The target is a BolA-like protein from Blochmannia, or possibly one domain of it: MYADEIKKILSKNLSLQEIYVFVDQDHYKIIVVDQIFVDKSKLEQHKMVYAPITKYIVDNKIHSISIYSFNPQEWKICRKYYIK

The starting binder is an antibody Fv: VH: EVQLVESGGGLVQPGGSLRLSCAASGFTFSNFKMNWVRQAPGKGLEWVGEIQSKAKSYTTHYAESVKGRFTISRDDSKNSLYLQMNSLKTEDTAVYYCARFVLGGLYIGGELAEEDPWGQGTTVTVSS VL: DIVMTQTPLSLSVTPGQPASISCKSSQSLLNSLNIDLLNWVLQKPGQSPQRLIYEVFQRDSGVPDRFSGSGSGTDFTLKISRVEAEDVGVYYCMQILKGVTFGQGTKLEIK

Backbone model:
Amino acid sequence: MYADEIKKILSKNLSLQEIYVFVDQDHYKIIVVDQIFVDKSKLEQHKMVYAPITKYIVDNKIHSISIYSFNPQEWKICRKYYIK
Amino acid sequence: EVQLVESGGGLVQPGGSLRLSCAASGFTFSNFKMNWVRQAPGKGLEWVGEIQSKAKSYTTHYAESVKGRFTISRDDSKNSLYLQMNSLKTEDTAVYYCARFVLGGLYIGGELAEEDPWGQGTTVTVSS
Amino acid sequence: DIVMTQTPLSLSVTPGQPASISCKSSQSLLNSLNIDLLNWVLQKPGQSPQRLIYEVFQRDSGVPDRFSGSGSGTDFTLKISRVEAEDVGVYYCMQILKGVTFGQGTKLEIK
């Protein structure tokens, strides 16, 4: 189970306001929230999240990751749909 | 840049056969499920079928309207998707698109998938 | 099989006014990670379809923020806060949870 390790890696490499990591079998859902995502394209935001965790992805224990990034204003509107 | 280019369309008589191709570039083709979608003139979008990646053993699924007549295949070494259409009917007349239908922010097979463009399509006309 | 039902099928809007399109699925589109696998696609006149919004809320690159998606489970909505001339075309909802199914499409025209 690498959810806590992913969360630690993201916390260490990015100073993020909120981080959520969920897992179903070998697929991970990562949600990150921070002001640093304002004025960045979603591609740029997703690359920022992906970069620090790439070393776990070469390990065959993680099949795929879905990355969701939000600025705090977006998250205020969307939170109820992603966290239950 | 992700690109999908369909080809092989043309005019064919009812009962005939035609083989469509889709050339993929800008991503690791072998990692992704692929789909065919069609649009009859003046009509909406209709899914035709799918073929899974190698990791999912290339399993296929088809819309009921084409099951038994159409066969989807792929050649990962050529980054190519195929649609073999047999026993064609006039109602198969459409523009045919290939697509992968990934979601943004998906990391799989060592790459981050963001773009999910459609190609220009290839036109199949089934007419006497 | 998952059936996708759009309303309305046609919409005529004065420029600058809002538009809203409803999409209902015959079953929940939530996957095992509570992700609703519902996309919105626009086909402009004479063009191939293009993805606008994925997973209910996520605008694709280059999609203006006047487009927004909402909903969950079986009921979804696409809203355009201020319709512009470039927004004309046919809007489809589509599910990708089990195979792929499209709604019937909603044709948006400028009045």
């Amino acid at each position: 189970m690498y959810a806590d390790e992913i969360k630690k890696i993201l916390s260490k490499n990015l100073s993020l306001q909120e981080i959520y990591v969920f897992v179903d079998q070998d697929h991970y859902k990562i949600i990150v929230v921070d002001q640093i995502f304002v004025d960045k394209s979603k591609l740029e935001q997703h690359k920022m999240v992906y970069a620090p965790i790439t070393k776990y992805i070469v390990d065959n224990k993680i099949h795929s990751i879905s990355i969701y990034s939000f600025n705090p204003q977006e998250w205020k509107i969307c939170r109820k749909y992603y966290i239950k | 840049e992700v690109q999908l280019v369909e080809s092989g369309g043309g005019l064919v008589q009812p009962g005939g056969s035609l083989r469509l191709s889709c050339a993929a570039s800008g991503f690791t083709f072998s990692n992704f499920k692929m789909n065919w979608v069609r649009q009859a003139p003046g009509k909406g979008l209709e899914w035709v079928g799918e073929i899974q990646s190698k990791a999912k053993s290339y399993t296929t699924h088809y819309a009921e309207s084409v099951k038994g007549r159409f066969t989807i295949s792929r050649d990962d070494s050529k980054n190519s998707l195929y649609l073999q259409m047999n026993s064609l009917k006039t109602e198969d007349t459409a523009v045919y698109y290939c697509a992968r239908f990934v979601l943004g922010g998906l990391y799989i097979g060592g790459e981050l998938a963001e773009e999910d463009p459609w190609g220009q399509g290839t036109t199949v006309t089934v007419s006497s | 099989d998952i059936v996708m039902t759009q309303t309305p099928l046609s919409l005529s809007v004065t420029p600058g006014q809002p538009a809203s399109i409803s999409c209902k699925s015959s079953q929940s589109l939530l996957n095992s990670l509570n992700i609703d696998l519902l996309n919105w696609v626009l086909q402009k006149p004479g063009q191939s379809p293009q993805r606008l919004i994925y997973e209910v809320f996520q605008r694709d690159s280059g999609v203006p923020d006047r487009f927004s998606g909402s909903g969950s489970g079986t009921d979804f909505t696409l809203k355009i806060s201020r319709v512009e001339a470039e927004d004309v075309g046919v809007y489809y909802c589509m599910q990708i949870l089990k195979g792929v199914t499209f709604g019937q499409g909603t044709k948006l025209e400028i009045k």

At the site, the heavy-chain CDR3 loop runs alongside a target strand, with Gly105 and Tyr107 hydrogen bonding backbone to backbone with target Ile67 and Ile65. Heavy-chain Leu112 and Glu114 rest on the helix around target His46. Light-chain CDR1 covers target Phe22, Val23, Asp24 and Lys29, while light-chain CDR2 meets target Tyr68, Tyr81 and Tyr82. Residues are numbered sequentially along each chain, without an antibody numbering scheme.

All structures and binding effects here are computed predictions, not laboratory measurements. Each design is built on and compared with the parent, meaning the best design so far.

The thing to know about light-chain Leu33Val is that it is predicted to weaken the interaction. Leucine lies against target Phe22, Val23, Asp24 and Lys29, and its backbone hydrogen bonds to Lys29. With valine, the binder cannot be placed reliably. A shorter side chain that branches next to the backbone may fit this patch poorly.

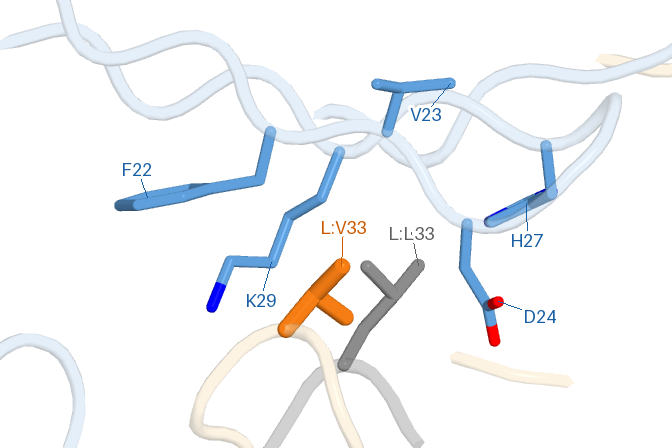
Light-chain Leu33Val, with the old side chain in gray, the new one in orange, and target Phe22, Val23, Asp24, His27 and Lys29 in blue. The close-ups each come from a single predicted structure, whose polar contacts are dashed; the discussion ignores those that don't recur across predictions.

Heavy-chain Leu106Phe leaves predicted target engagement comparable to the parent's. Leucine only grazes target His27 and the strand from Ser64 to Ser66, whereas the larger ring settles against His27 and Ser64. That closer contact brings no clear benefit, so leucine stays.

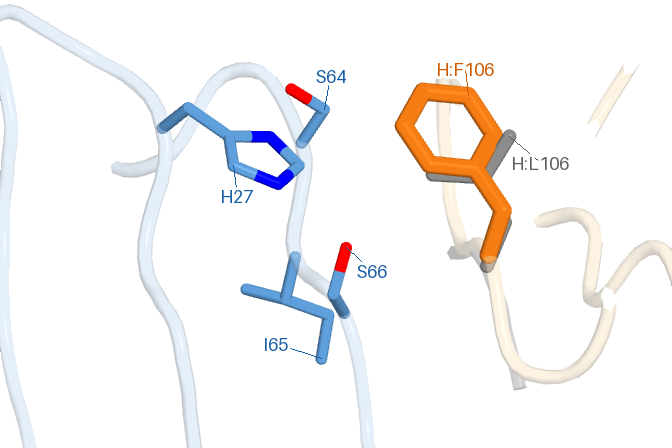
Heavy-chain Leu106Phe beside target His27, Ser64, Ile65 and Ser66.

After light-chain Gln58Met, the binder is expected to match the parent in affinity. Glutamine's hydrogen bond to target Tyr82 gives way to nonpolar contact between methionine and target Phe70. It looks like an even trade, and the parent is unchanged.

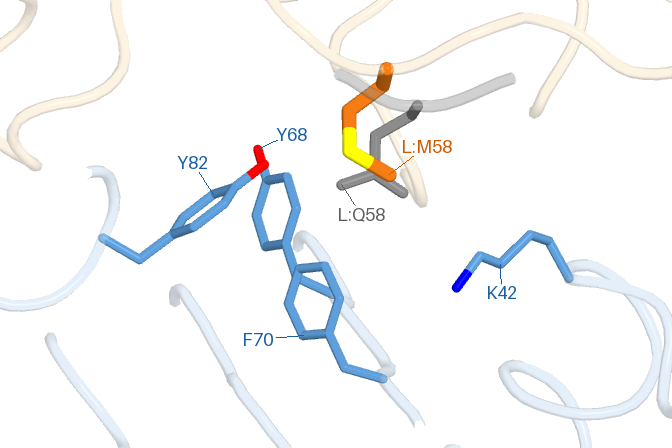
Light-chain Gln58Met with target Lys42, Tyr68, Phe70 and Tyr82.

Taken together, heavy-chain Tyr107Arg, Gly110Phe and Glu114Leu leave the predicted strength of the interaction about where it was. Arginine keeps tyrosine's contacts with target Tyr50 and Ile65, backbone bond included. Phenylalanine reaches target Tyr50, Thr54 and Val58, where glycine only brushed Tyr50. Leucine meets target Lys42 but gives up glutamate's contact with Leu43 and hydrogen bond to His46. Gains and losses may cancel, and none of the three is kept.

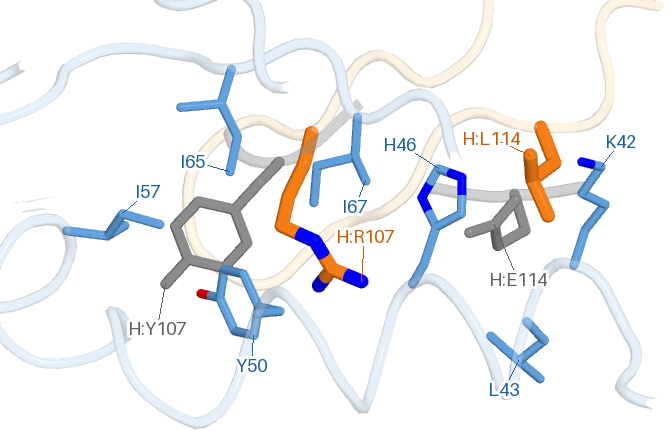
Heavy-chain Tyr107Arg and Glu114Leu near target Lys42, Leu43, His46, Tyr50 and Ile65.

The combined effect of heavy-chain Gly104Phe, Gly105Asp and Leu106Trp is reduced engagement in the prediction. In the parent, Gly105 bonds to the backbone of target Ile67, and its two neighbors touch the target only lightly. The mutant has no dependable binding geometry. Two large rings and a charge may be too much for this stretch of loop, though no one mutation can be blamed.

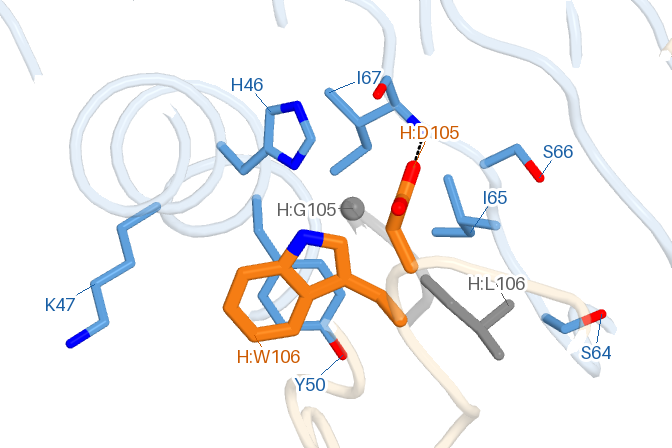
Heavy-chain Leu106Trp and Gly105Asp with target His46, Lys47, Tyr50 and Ser64 through Ile67.

With light-chain Tyr54Trp, expected affinity is on a par with the parent's. This framework tyrosine sits at the fringe of the interface, just reaching target His46, while tryptophan leans on target Tyr68. The new aromatic contact makes little difference and is not carried forward.

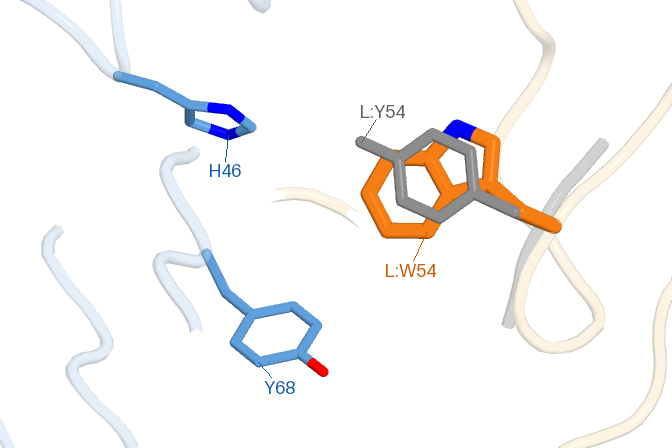
Light-chain Tyr54Trp alongside target His46 and Tyr68.

The thing to know about light-chain Leu33Glu is that it greatly weakens the modelled interaction. Leucine's fit against target Phe22, Val23, Asp24 and Lys29 gives way to an uncertain placement. Burying a carboxylate is costly, and Asp24 may repel it despite the nearby lysine. Along with the valine result, this suggests that both shape and nonpolar character matter here.

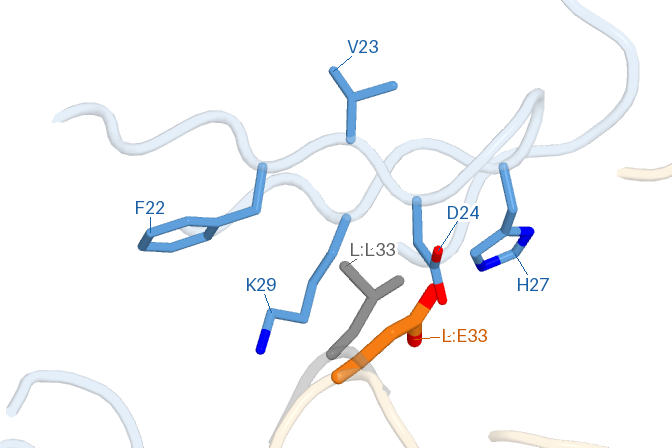
Light-chain Leu33Glu among target Phe22, Val23, Asp24, His27 and Lys29.

Heavy-chain Ala55Arg improves predicted engagement relative to the parent. Alanine, in CDR2, makes no lasting contact with the target. Arginine forms a salt bridge with target Asp26, and both hydrogen bonds to and lies against target His63. Its length and positive charge appear to recruit a polar patch that alanine cannot reach. This design becomes the parent.

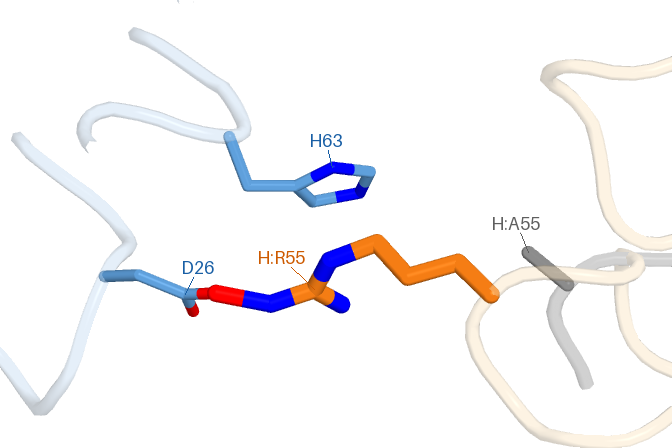
Heavy-chain Ala55Arg with target Asp26 and His63.

After heavy-chain Gly105Val, computed affinity is level with that of the new parent. The backbone bond to target Ile67 disappears, and valine only skims Ile65 and Ser66. Heavy-chain Leu112 also leaves target His46, Lys47 and Tyr50. Perhaps in compensation, heavy-chain Tyr107 picks up target His46 and Ile67, and heavy-chain Arg55 sits more snugly on Asp26. The mutation is set aside.

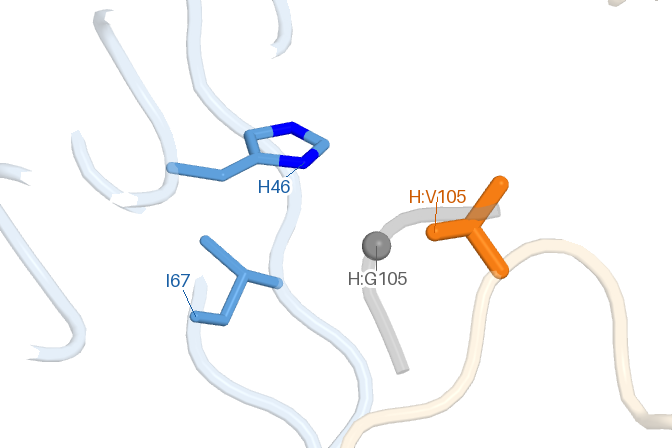
Heavy-chain Gly105Val near target His46 and Ile67.

Light-chain Ser32Arg is predicted to leave the strength of the interaction alone. Serine already touches and hydrogen bonds to target Asp24, and arginine turns that bond into a salt bridge. Pairing charges means stripping water from both, which may offset the attraction. Serine stays.

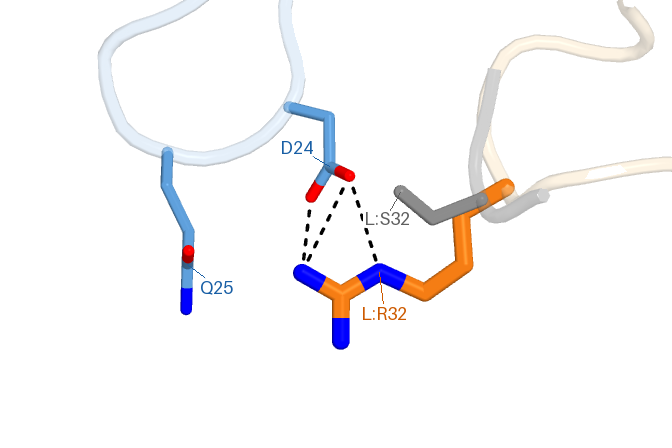
Light-chain Ser32Arg beside target Asp24 and Gln25.

For light-chain Gln58Phe, modelled engagement is comparable to the parent's. The hydrogen bond to target Tyr82 is replaced by ring contacts with Tyr68, Phe70 and Tyr82. Elsewhere, light-chain Ser72 gains target Tyr81 and heavy-chain Leu112 loses target Lys47. As with methionine, nonpolar contact seems worth about as much as the polar bond, and the parent stands.

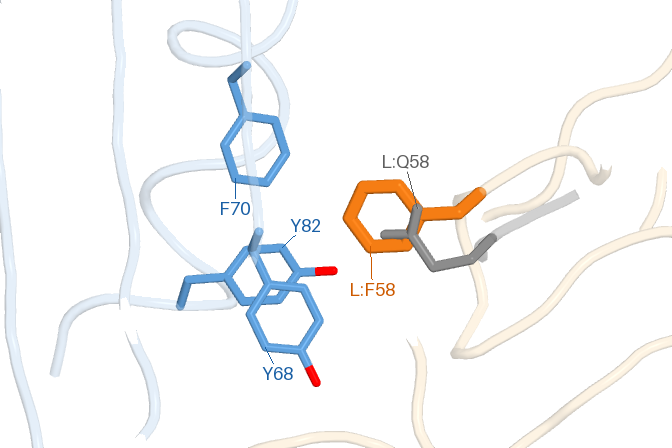
Light-chain Gln58Phe among target Tyr68, Phe70 and Tyr82.

After heavy-chain Gly105Leu, the binder is expected to gain affinity over the parent. The contacts do not readily explain why. Leucine loses glycine's backbone bond to target Ile67 and only brushes His46, Ile65 and Ser66, while heavy-chain Leu112 comes away from target His46, Lys47 and Tyr50. Light-chain Asn34 does gain a contact with target Lys84. The parent now carries heavy-chain Arg55 and Leu105.

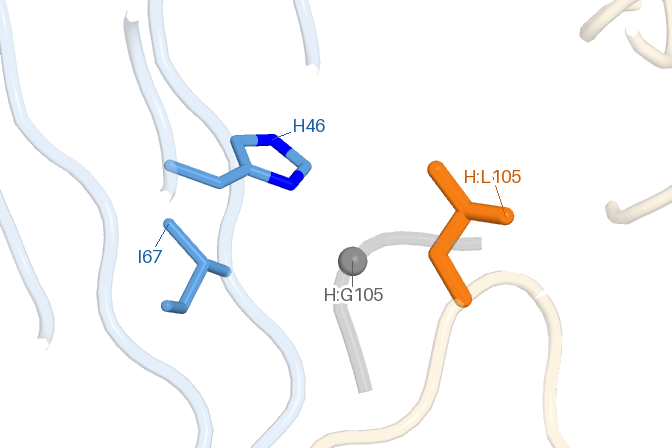
Heavy-chain Gly105Leu near target His46 and Ile67.

The thing to know about heavy-chain Tyr107Ile is that it weakens the predicted interaction. Isoleucine retains tyrosine's contacts with target Tyr50 and Ile65, keeps the backbone bond, and adds Ile57 and Ile67. Heavy-chain Leu105 also settles on target His46, and light-chain Ile35 on target Tyr68. These gains do not account for the decline, a reminder that more contact need not mean a better design. The parent keeps tyrosine.

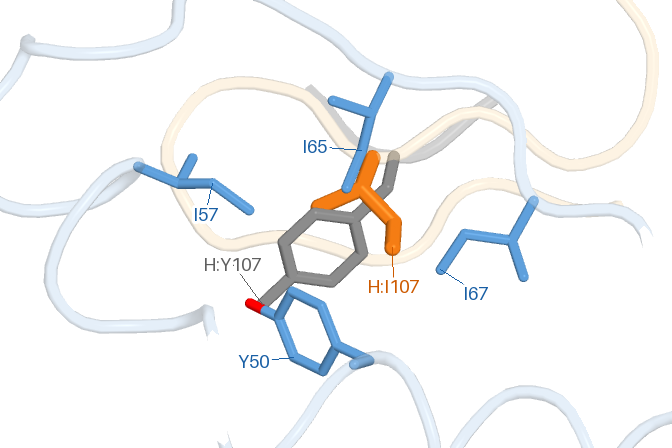
Heavy-chain Tyr107Ile with target Tyr50, Ile57, Ile65 and Ile67.

The effect of light-chain Phe57Pro on computed engagement is a large reduction. Phenylalanine rests against target Tyr82, whereas proline finds no consistent partner. Heavy-chain Tyr107 also loses its packing against target Ile65, although heavy-chain Leu105 gains His46. Proline removes the aromatic ring and restricts the backbone, and either could contribute.

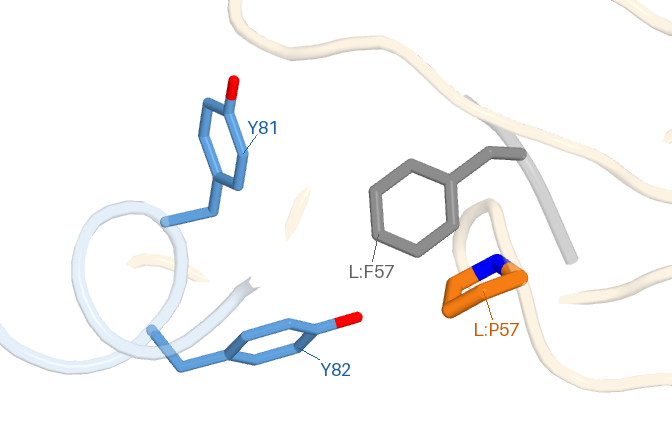
Light-chain Phe57Pro beside target Tyr81 and Tyr82.

After heavy-chain Leu105Gly and Tyr107Ile plus light-chain Gln58Met, predicted affinity rises above the parent's. Glycine recovers the backbone bond to target Ile67, and heavy-chain Leu112 returns to target His46, Lys47 and Tyr50. Isoleucine again adds target Ile57 and Ile67, while methionine exchanges the bond to target Tyr82 for contact with Lys42. Heavy-chain Leu103 loses target His27, and heavy-chain Ile108 loses His63 and Ser64.

All three mutations enter the parent, and none can take sole credit. Since isoleucine was unfavorable alongside Leu105, one plausible reading is that it pays off when glycine lets the loop pair more fully with the target strand.

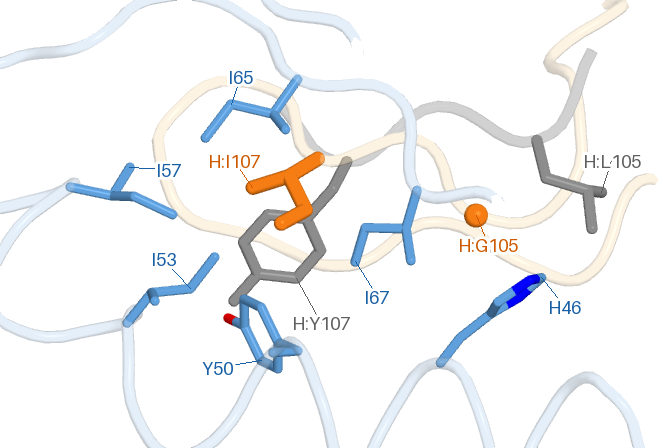
Heavy-chain Tyr107Ile and Leu105Gly with target His46, Tyr50, Ile53, Ile57, Ile65 and Ile67.

Taken together, heavy-chain Gly105Asn and Ile107Tyr plus light-chain Ser32Val are predicted to weaken the interaction sharply. Asparagine keeps the backbone bond to target Ile67, bonds further to that backbone, and touches His46. However, tyrosine gives up target Ile57 and Ile67, and valine touches target Asp24 without serine's hydrogen bond. Heavy-chain Leu112 leaves the helix, while heavy-chain Leu103 and Ile108 regain their earlier partners. The losses presumably dominate, but their shares cannot be separated.

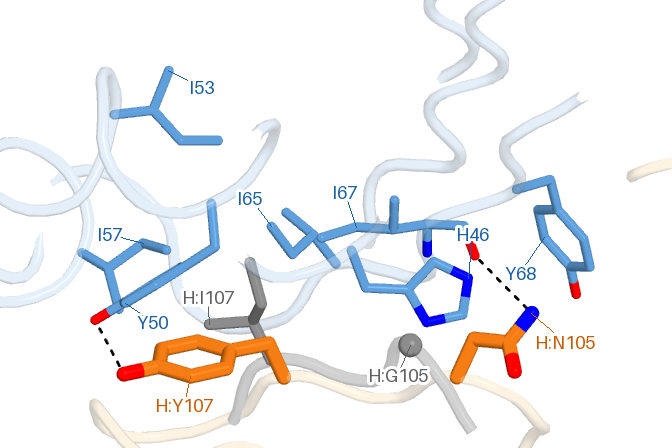
Heavy-chain Ile107Tyr and Gly105Asn with target His46, Tyr50, Ile57, Ile65 and Ile67.

On the current parent, light-chain Phe57Pro reduces predicted engagement. Here proline preserves phenylalanine's contact with target Tyr81, light-chain Val56 joins it, and heavy-chain Ile108 regains target His63 and Ser64. But packing is lost between heavy-chain Ile107 and target Ile65, heavy-chain Leu112 and target Tyr50, and light-chain Met58 and target Lys42. In both backgrounds, proline seems to disturb the fit well beyond its own loop, so phenylalanine stays.

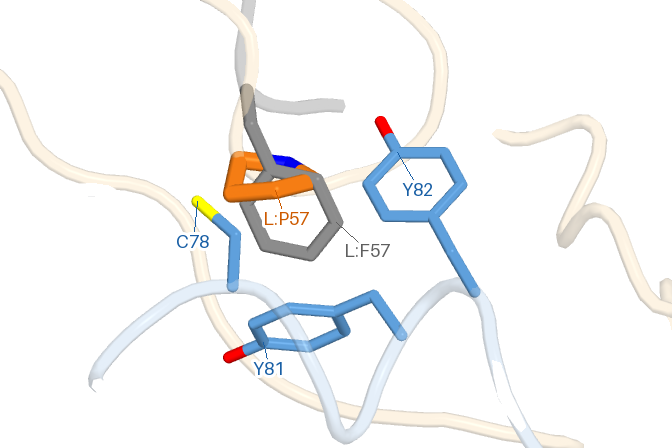
Light-chain Phe57Pro with target Cys78, Tyr81 and Tyr82.

The best design overall differs from the start by heavy-chain Ala55Arg and Tyr107Ile and light-chain Gln58Met. It is predicted to bind far better than the starting antibody, with a confidently modelled interface.

Its sequence is: VH: EVQLVESGGGLVQPGGSLRLSCAASGFTFSNFKMNWVRQAPGKGLEWVGEIQSKRKSYTTHYAESVKGRFTISRDDSKNSLYLQMNSLKTEDTAVYYCARFVLGGLIIGGELAEEDPWGQGTTVTVSS VL: DIVMTQTPLSLSVTPGQPASISCKSSQSLLNSLNIDLLNWVLQKPGQSPQRLIYEVFMRDSGVPDRFSGSGSGTDFTLKISRVEAEDVGVYYCMQILKGVTFGQGTKLEIK

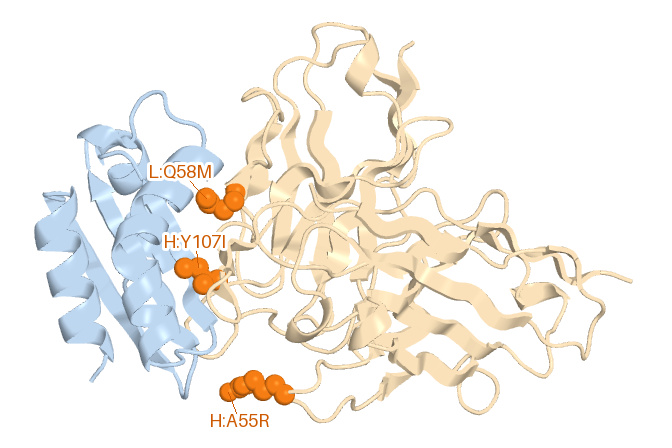
The whole final complex, with the target in pale blue, the binder in pale orange, and side chains that differ from the start as orange spheres.

Against this target, the predictions favor a heavy-chain CDR3 that pairs its backbone with target His63, Ile65 and Ile67. In the best design, heavy-chain Gly105 accompanies a branched, nonpolar Ile107 that sits against target Tyr50, Ile57, Ile65 and Ile67, while heavy-chain Leu112 and Glu114 hold the helix around target His46. Positions 105 and 107 are best chosen together, since Leu105 does well with Tyr107 but less well with Ile107. At heavy-chain position 55, a long, positive side chain is favored for reaching target Asp26 and His63.

On the light-chain side, the predictions favor leucine at 33 and an aromatic phenylalanine at 57. Position 32 accepts serine or arginine as a partner for target Asp24, and 58 tolerates glutamine, methionine or phenylalanine. The changes to avoid are a shorter or acidic residue at light-chain 33, proline at light-chain 57, and combined bulk and charge across heavy-chain 104 to 106.